# Mutating a nanobody against gamma-crystallin N

The target is gamma-crystallin N: MNRVNSIRVESGAWVCFDHPDFRGQQFILEHGDYPDFFRWNSHSDHMGSCRPVGMHGEHFRLEIFEGCNFTGQCLEFLEDCPFLQSRGWAKNCINAIKVYGDGAWVLYEEPNYRGRMYVVERGDFRSFSDWEAHSARVQSLRRVVNFF

The starting nanobody, numbered sequentially rather than by an antibody scheme: QVQLVESGGGVVQPGRSLRLSCAASGSTSSIIIMGWYRQAPGKQRELVASISIGSGSTNYADSVKGRFTISRDNSKNTMYLQMNSLKPEDTAVYYCYAFTIIDLGGGRLELRTYWGQGTQVTVSS

A model of the two together, with the target as the first chain:
């Protein structure tokens, strides 16, 4: 049974998936209440799996790359970005990412933290398949708030 | 609702082994993942190893792969960390943790993380 109407996050930050085994579309859950499924998933009340976000530090650093394998234009982020083009990133996509520090990030396909989302933790992501995305589209990104 | 108690820490020489235990009590049926973090003086906590209760899948930090093994005894609600080939850089306080999903009924969930108080591991000659 994976029908979920509401969620209360008492501690931690969590990423939920619509398929078992941490597969499929991702949804970030942070401290607080999600009183109906539209708050955590705008498409359905189906949750197949859920896991905690393992990074909970205060040092956030993210580099995004125009090309796969860390090539082309690069931008660094230390804070939330509601629209990548406001930072001079002319494209609507990211093809590689390096996550540093001890804080996790959420990538969003649309500006202002909307649309499909993907949680990334410390590591090297040489192409969008490494963060399990169906495309390279990303237009906003923000820090995960982890109150563990 | 969940209490975690670590044991098995101590002082050992490099190259030796230790086995840590974490006993869970209370609402243990809600636990979906258990594992270990460690914290050395002046450093932030870092993940060491974790185990999924349902699937038994394990995850290890690169620094401990091949040396540490996490396991669980479901009948006793106890998780273990076998630490072989210990090095001075493994010196830290080791914390057991548990991630829980509580089904409140009617499609309502509560997500919560629990931590133990820690057990000291010191590797020195």

Every structure and every change in binding described here is a prediction, not a measurement.

## Step 1: I32L/L111I

Q: Binder I32, in CDR1, grazes target W14 and C50. Binder L111, in CDR3, rests against target I7, V9 and W14 and pairs its backbone with R8 and E10. What happens when each becomes its isomer?

A: I32L/L111I is a poorer predicted binder, so the starting design remains the running best. The variant cannot be placed reliably on the target. Isoleucine's branch near the backbone may fit badly at 111, but either mutation could be responsible.

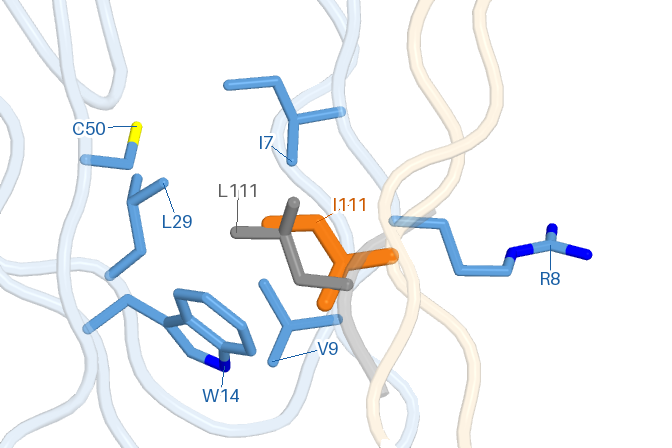
L111I among target I7, V9 and W14, with the old side chain gray, the new one orange and target residues blue. The close-ups each come from a single predicted structure, whose polar contacts are dashed; the text goes by what most predictions agree on, which may be fewer bonds.

## Step 2: G106N/L111E

Q: In CDR3, the backbone of binder G106 hydrogen-bonds to target N5. What if it becomes asparagine while L111, beside target I7, V9 and W14, becomes glutamate?

A: The pair is predicted to weaken binding and is dropped. No dependable model of the complex emerges. A charge among hydrophobic side chains is a plausible cause, though G106N may contribute.

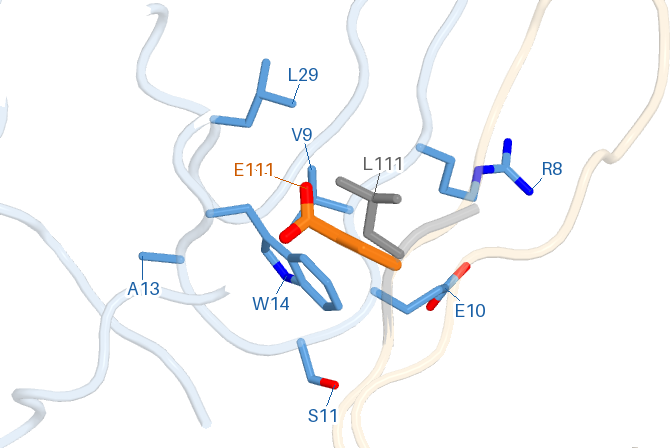
L111E, overlaid on the earlier design's pose, near target V9, W14 and L29.

## Step 3: R108N/E110R

Q: Also in CDR3, binder R108 only brushes target S6, and binder E110 lies against the similarly charged target E10. How does R108N/E110R fare?

A: It is a better predicted binder and becomes the running best. N108 hydrogen-bonds to target N5 and S6, while R110 lies along target R8 and E10. Binder L109 gains contact with target I7, and binder G106 loses its bond to N5. Relieving repulsion between the glutamates may help, although R110 now has the positive R8 nearby. The new hydrogen bonds could matter just as much.

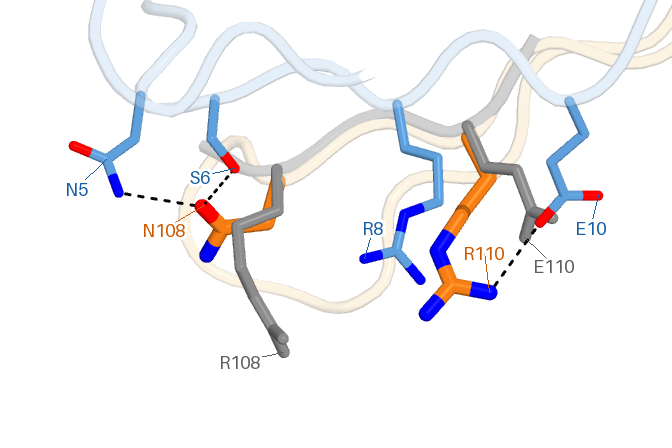
R108N/E110R with target N5, S6, R8 and E10.

## Step 4: G106A/N108D

Q: Binder G106 now only skims target N5, while binder N108 bonds to target N5 and S6. What do an added methyl group and a negative charge do?

A: Predicted binding is essentially unchanged, and the running best stays. A106 remains at the edge of N5, and D108 keeps asparagine's partners. This suggests that a short polar side chain suits 108, whether neutral or acidic.

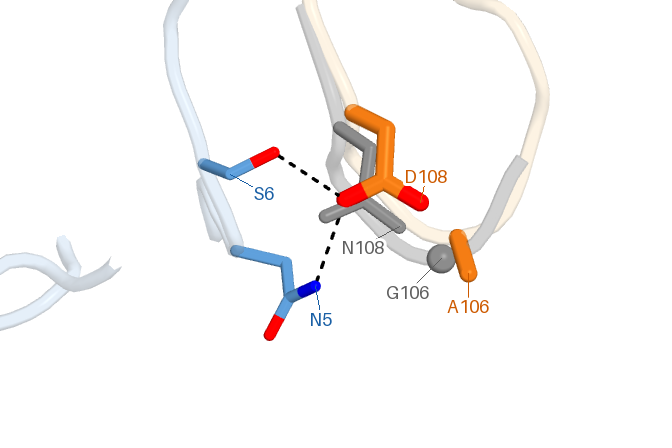
G106A/N108D beside target N5 and S6.

## Step 5: L109Y/L111Y

Q: In CDR3, binder L109 nestles against target V4, I7 and M47 and pairs its backbone with S6 and R8. Binder L111 meets target I7, V9 and W14. What follows if both become tyrosine?

A: The variant is a far poorer predicted binder and is set aside. Its position on the target is uncertain. Bulky rings may crowd the spaces the leucines fill and disturb the backbone pairing.

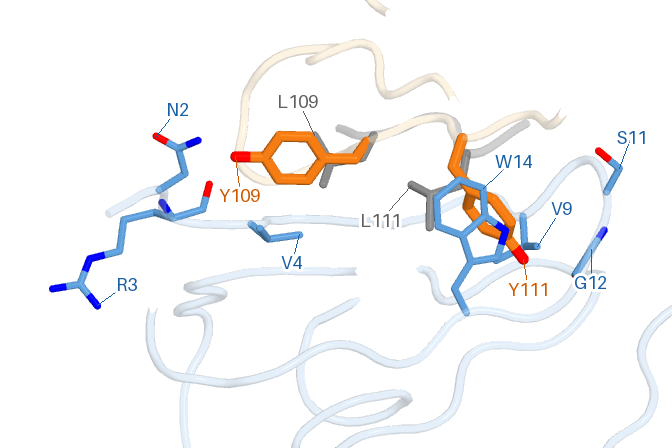
L109Y/L111Y, overlaid on the earlier design's pose, near target V4, V9 and W14.

## Step 6: R112G/T113D

Q: Further along CDR3, binder R112 forms a salt bridge with target E10, and the backbone of binder T113 bonds to target S11. What comes of R112G/T113D?

A: It is predicted to weaken binding, leaving the running best in place. D113 keeps the backbone bond and adds a hydrogen bond to S11, but G112 only grazes target S11 and W14. Losing the salt bridge, and perhaps loosening the backbone with glycine, probably outweighs the gain.

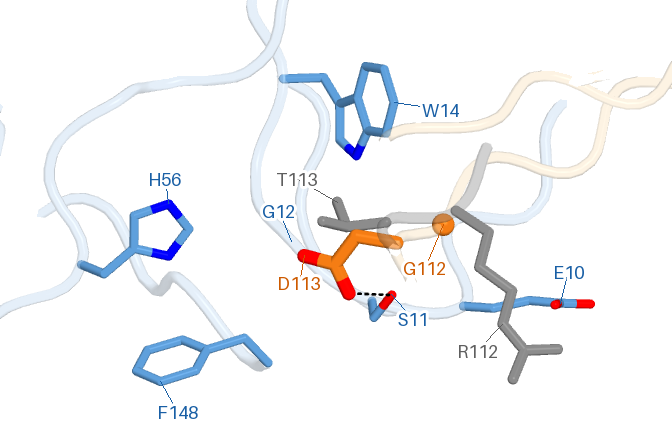
R112G/T113D with target E10, S11 and W14.

## Step 7: G106E

Q: Binder G106 has only a glancing contact with target N5. How does glutamate do in its place?

A: Predicted binding stays about level, and glycine is retained. E106 hardly engages N5 either, so the position probably lies too far out for its side chain to matter much.

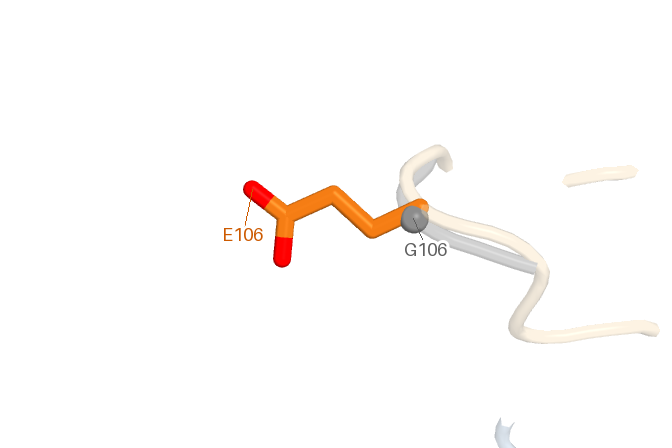
G106E, with no target residue close enough to be drawn.

## Step 8: G106Y/L111Y

Q: Binder G106 sits at the fringe of target N5, and binder L111 against target I7, V9 and W14. What does tyrosine at both positions do?

A: The result is a poorer predicted binder with no trustworthy placement, and it is not kept. Since 106 has tolerated other side chains, suspicion falls on L111Y, though this step does not isolate it.

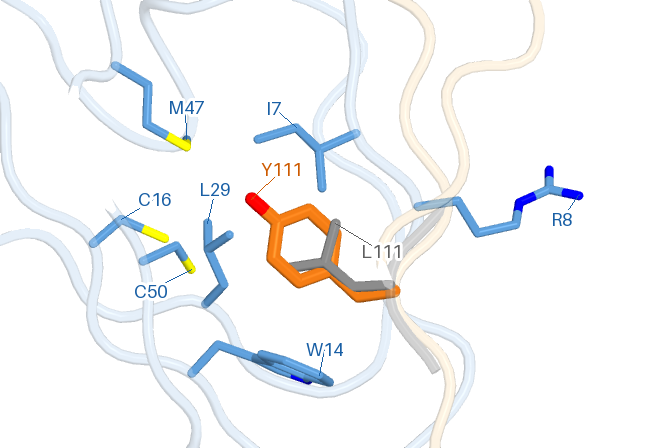
L111Y among target I7, W14, L29 and M47.

## Step 9: T100P/I101D

Q: Early in CDR3, binder T100 brushes target W14, while binder I101 presses against target W14 and C50. What is the effect of T100P/I101D?

A: Predicted binding hardly moves, so the running best is unchanged. D101 has no lasting target contact, but binder P100 and I102 now lean on W14, and binder L104 reaches target N2 and M47. Binder I33 loses its packing with target P52, N108 its bond to target N5, and R110 its packing with target R8. The loop seems to rearrange, with gains offsetting losses.

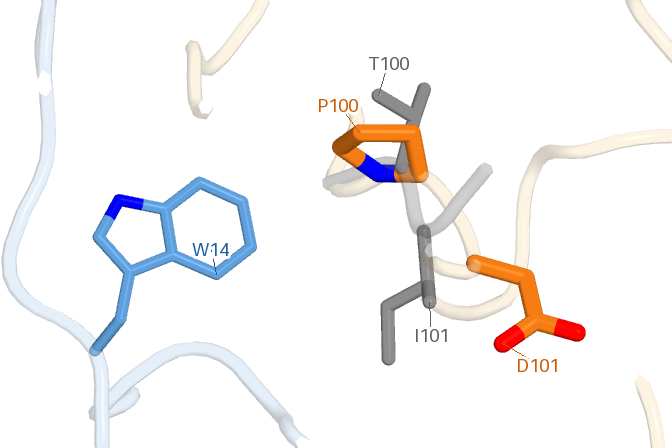
T100P/I101D near target W14, with the old binder overlaid on the new pose.

## Step 10: I101L/L109K

Q: Binder I101 contacts target W14 and C50, and binder L109 contacts target V4, I7 and M47. Where does I101L/L109K lead?

A: It is predicted to weaken binding greatly and is discarded. The modelled complex is too uncertain to read contacts from. Lysine's charge in a hydrophobic patch is a likely problem, but the altered shape at 101 may also be costly.

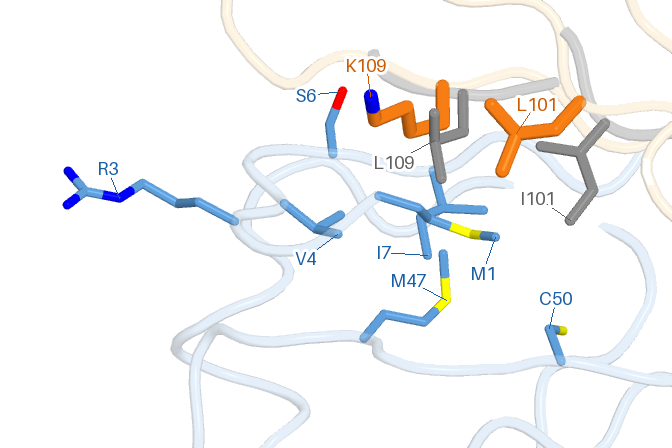
I101L/L109K with target V4, I7, M47 and C50.

## Step 11: L111H

Q: Suppose binder L111, against target I7, V9 and W14, is the only residue to change. How does histidine compare?

A: L111H is a far poorer predicted binder, and leucine stays. No reliable binding arrangement is found. Here the loss belongs to 111 alone. Taken with the isoleucine, glutamate and tyrosine variants, it suggests that this site needs both leucine's nonpolar character and its shape.

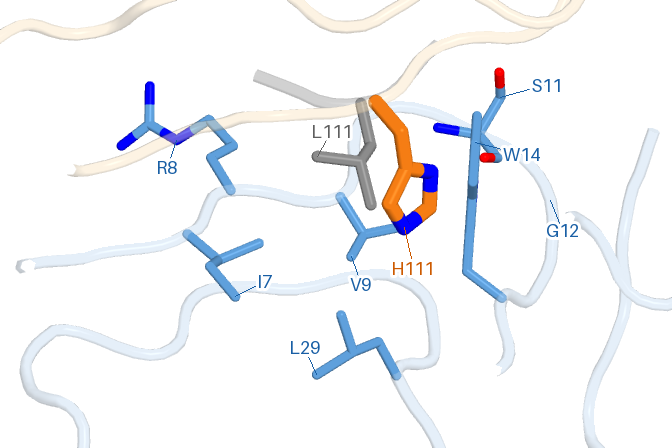
L111H, overlaid on the earlier design's pose, among target I7, V9 and W14.

## Step 12: L109I/R112P

Q: Binder L109 fits against target V4, I7 and M47, and binder R112 pairs with the charge of target E10. What does L109I/R112P bring?

A: Weaker binding is predicted, so neither mutation is carried forward. I109 keeps its backbone pairing but packs only with V4, and P112 touches E10 without a salt bridge. Hydrogen bonds appear from binder Q44 to target E58 and from binder T113 to target S11. Those from binder Y37 to target G54 and binder N108 to target N5 disappear, as does binder R110's packing with E10. Thinner packing and the missing salt bridge could each explain the decline.

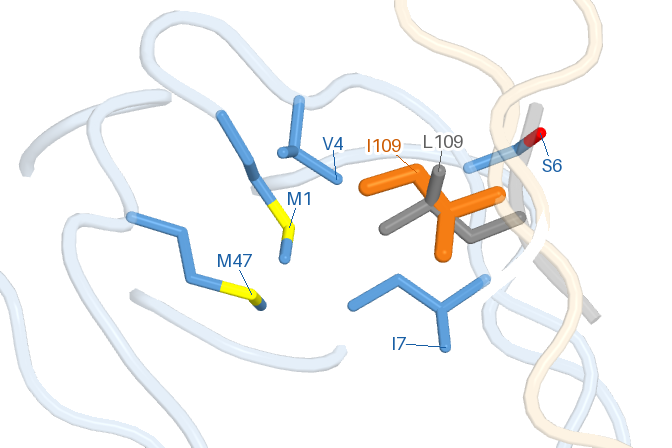
L109I with target V4, I7 and M47.

## Step 13: F99Y/I102L

Q: In CDR3, binder F99 lies against target W14 and P52, while binder I102 has no persistent target contact. What should we expect from F99Y/I102L?

A: The pair is predicted to strengthen binding and joins the running best. Y99 preserves the ring's contacts and adds a hydrogen bond to target H56, while L102 remains unengaged. The tyrosine hydroxyl is the likelier explanation, although an indirect effect of I102L cannot be excluded.

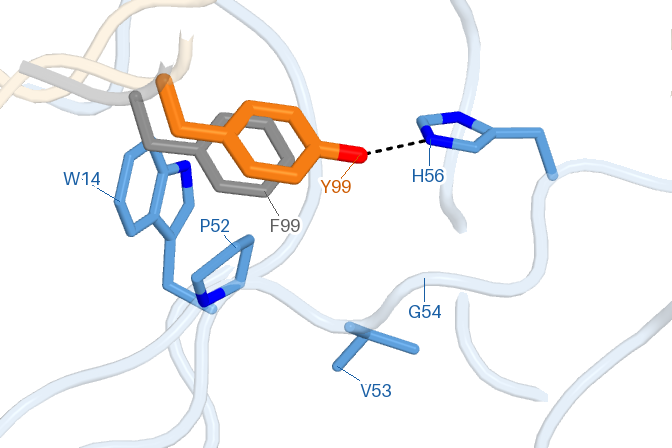
F99Y with target W14, P52 and H56.

## Step 14: T113Y

Q: Binder T113 meets target S11 through a backbone hydrogen bond. What happens with a tyrosine here?

A: T113Y is a better predicted binder and takes over as the running best. The backbone bond survives, and the ring settles against target S11, G12 and F148, with a hydrogen bond to the backbone of target F147. Tyrosine apparently reaches a surface that threonine is too short to use.

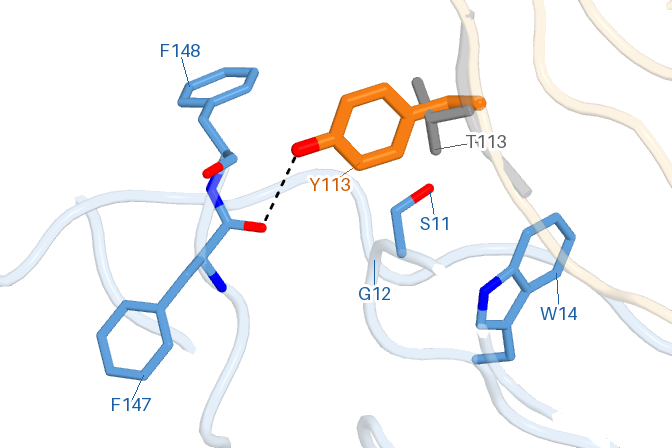
T113Y with target S11, G12, F147 and F148.

## Step 15: I101Q

Q: Binder I101 rests on target W14 and C50. How does the longer, polar glutamine fare?

A: I101Q is predicted to weaken binding sharply, so isoleucine stays. Q101 still contacts W14 and hydrogen-bonds to the backbone of C50, but its packing with C50 is gone, and binder L109 loses target I7. The new bond probably cannot repay the lost hydrophobic contact. Aspartate may have been tolerated in step 9 because it came with T100P and compensating contacts.

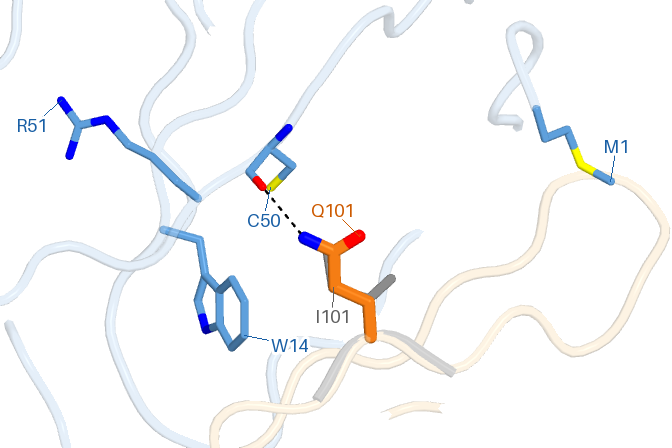
I101Q beside target W14 and C50.

## Step 16: I32M

Q: In CDR1, binder I32 lightly touches target W14, C50 and P52. What does a flexible methionine do there?

A: It gives a poorer predicted binder, and the running best stands. M32 makes no sustained target contact. Such faint lost contacts do not explain the result well; isoleucine may help support the binder's loops.

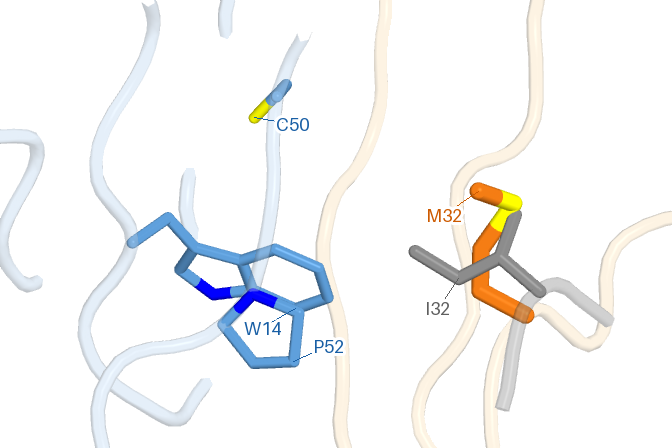
I32M near target W14, C50 and P52.

## What this target wants from a binder

The overall best design comes from step 14 and carries F99Y/I102L/R108N/E110R/T113Y. It is a far better predicted binder than the start, with a confidently modelled interface.

Its sequence: QVQLVESGGGVVQPGRSLRLSCAASGSTSSIIIMGWYRQAPGKQRELVASISIGSGSTNYADSVKGRFTISRDNSKNTMYLQMNSLKPEDTAVYYCYAYTILDLGGGNLRLRYYWGQGTQVTVSS

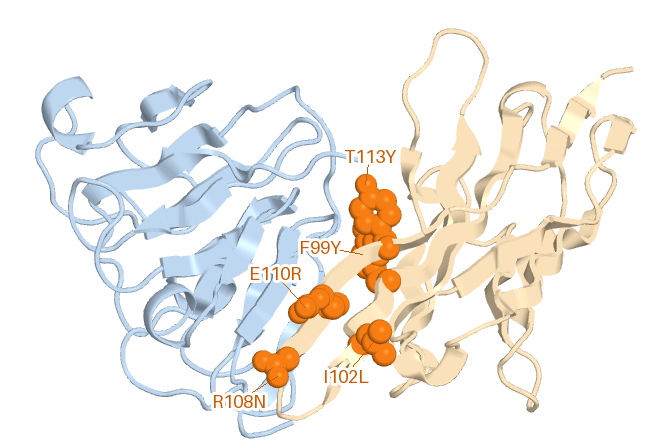
The whole final complex, with the target pale blue, the binder pale orange and side chains that differ from the start as orange spheres.

The predictions favor a CDR3 whose residues 107 to 111 pair, backbone to backbone, with the target stretch from N5 to S11. Leucines are preferred at binder 109, facing target V4, I7 and M47, and at 111, facing target I7, V9 and W14. Binder I101 adds hydrophobic cover for target W14 and C50. Binder I33 meets target P52, and framework Y37 and W115 meet target F148.

Around this core, the predictions favor tyrosines that both pack and hydrogen-bond, clearly at binder 113 and probably at 99. They also favor a short polar residue at 108 and arginines at 110 and 112 beside target E10, though that evidence comes from paired mutations. Binder 106 tolerates alanine or glutamate without a predicted gain.

The predictions argue against charged, aromatic or differently branched replacements for the leucines at 109 and 111, against methionine at 32, and against giving up the salt bridge at 112. They also discourage trading hydrophobic packing at 101 for a hydrogen bond.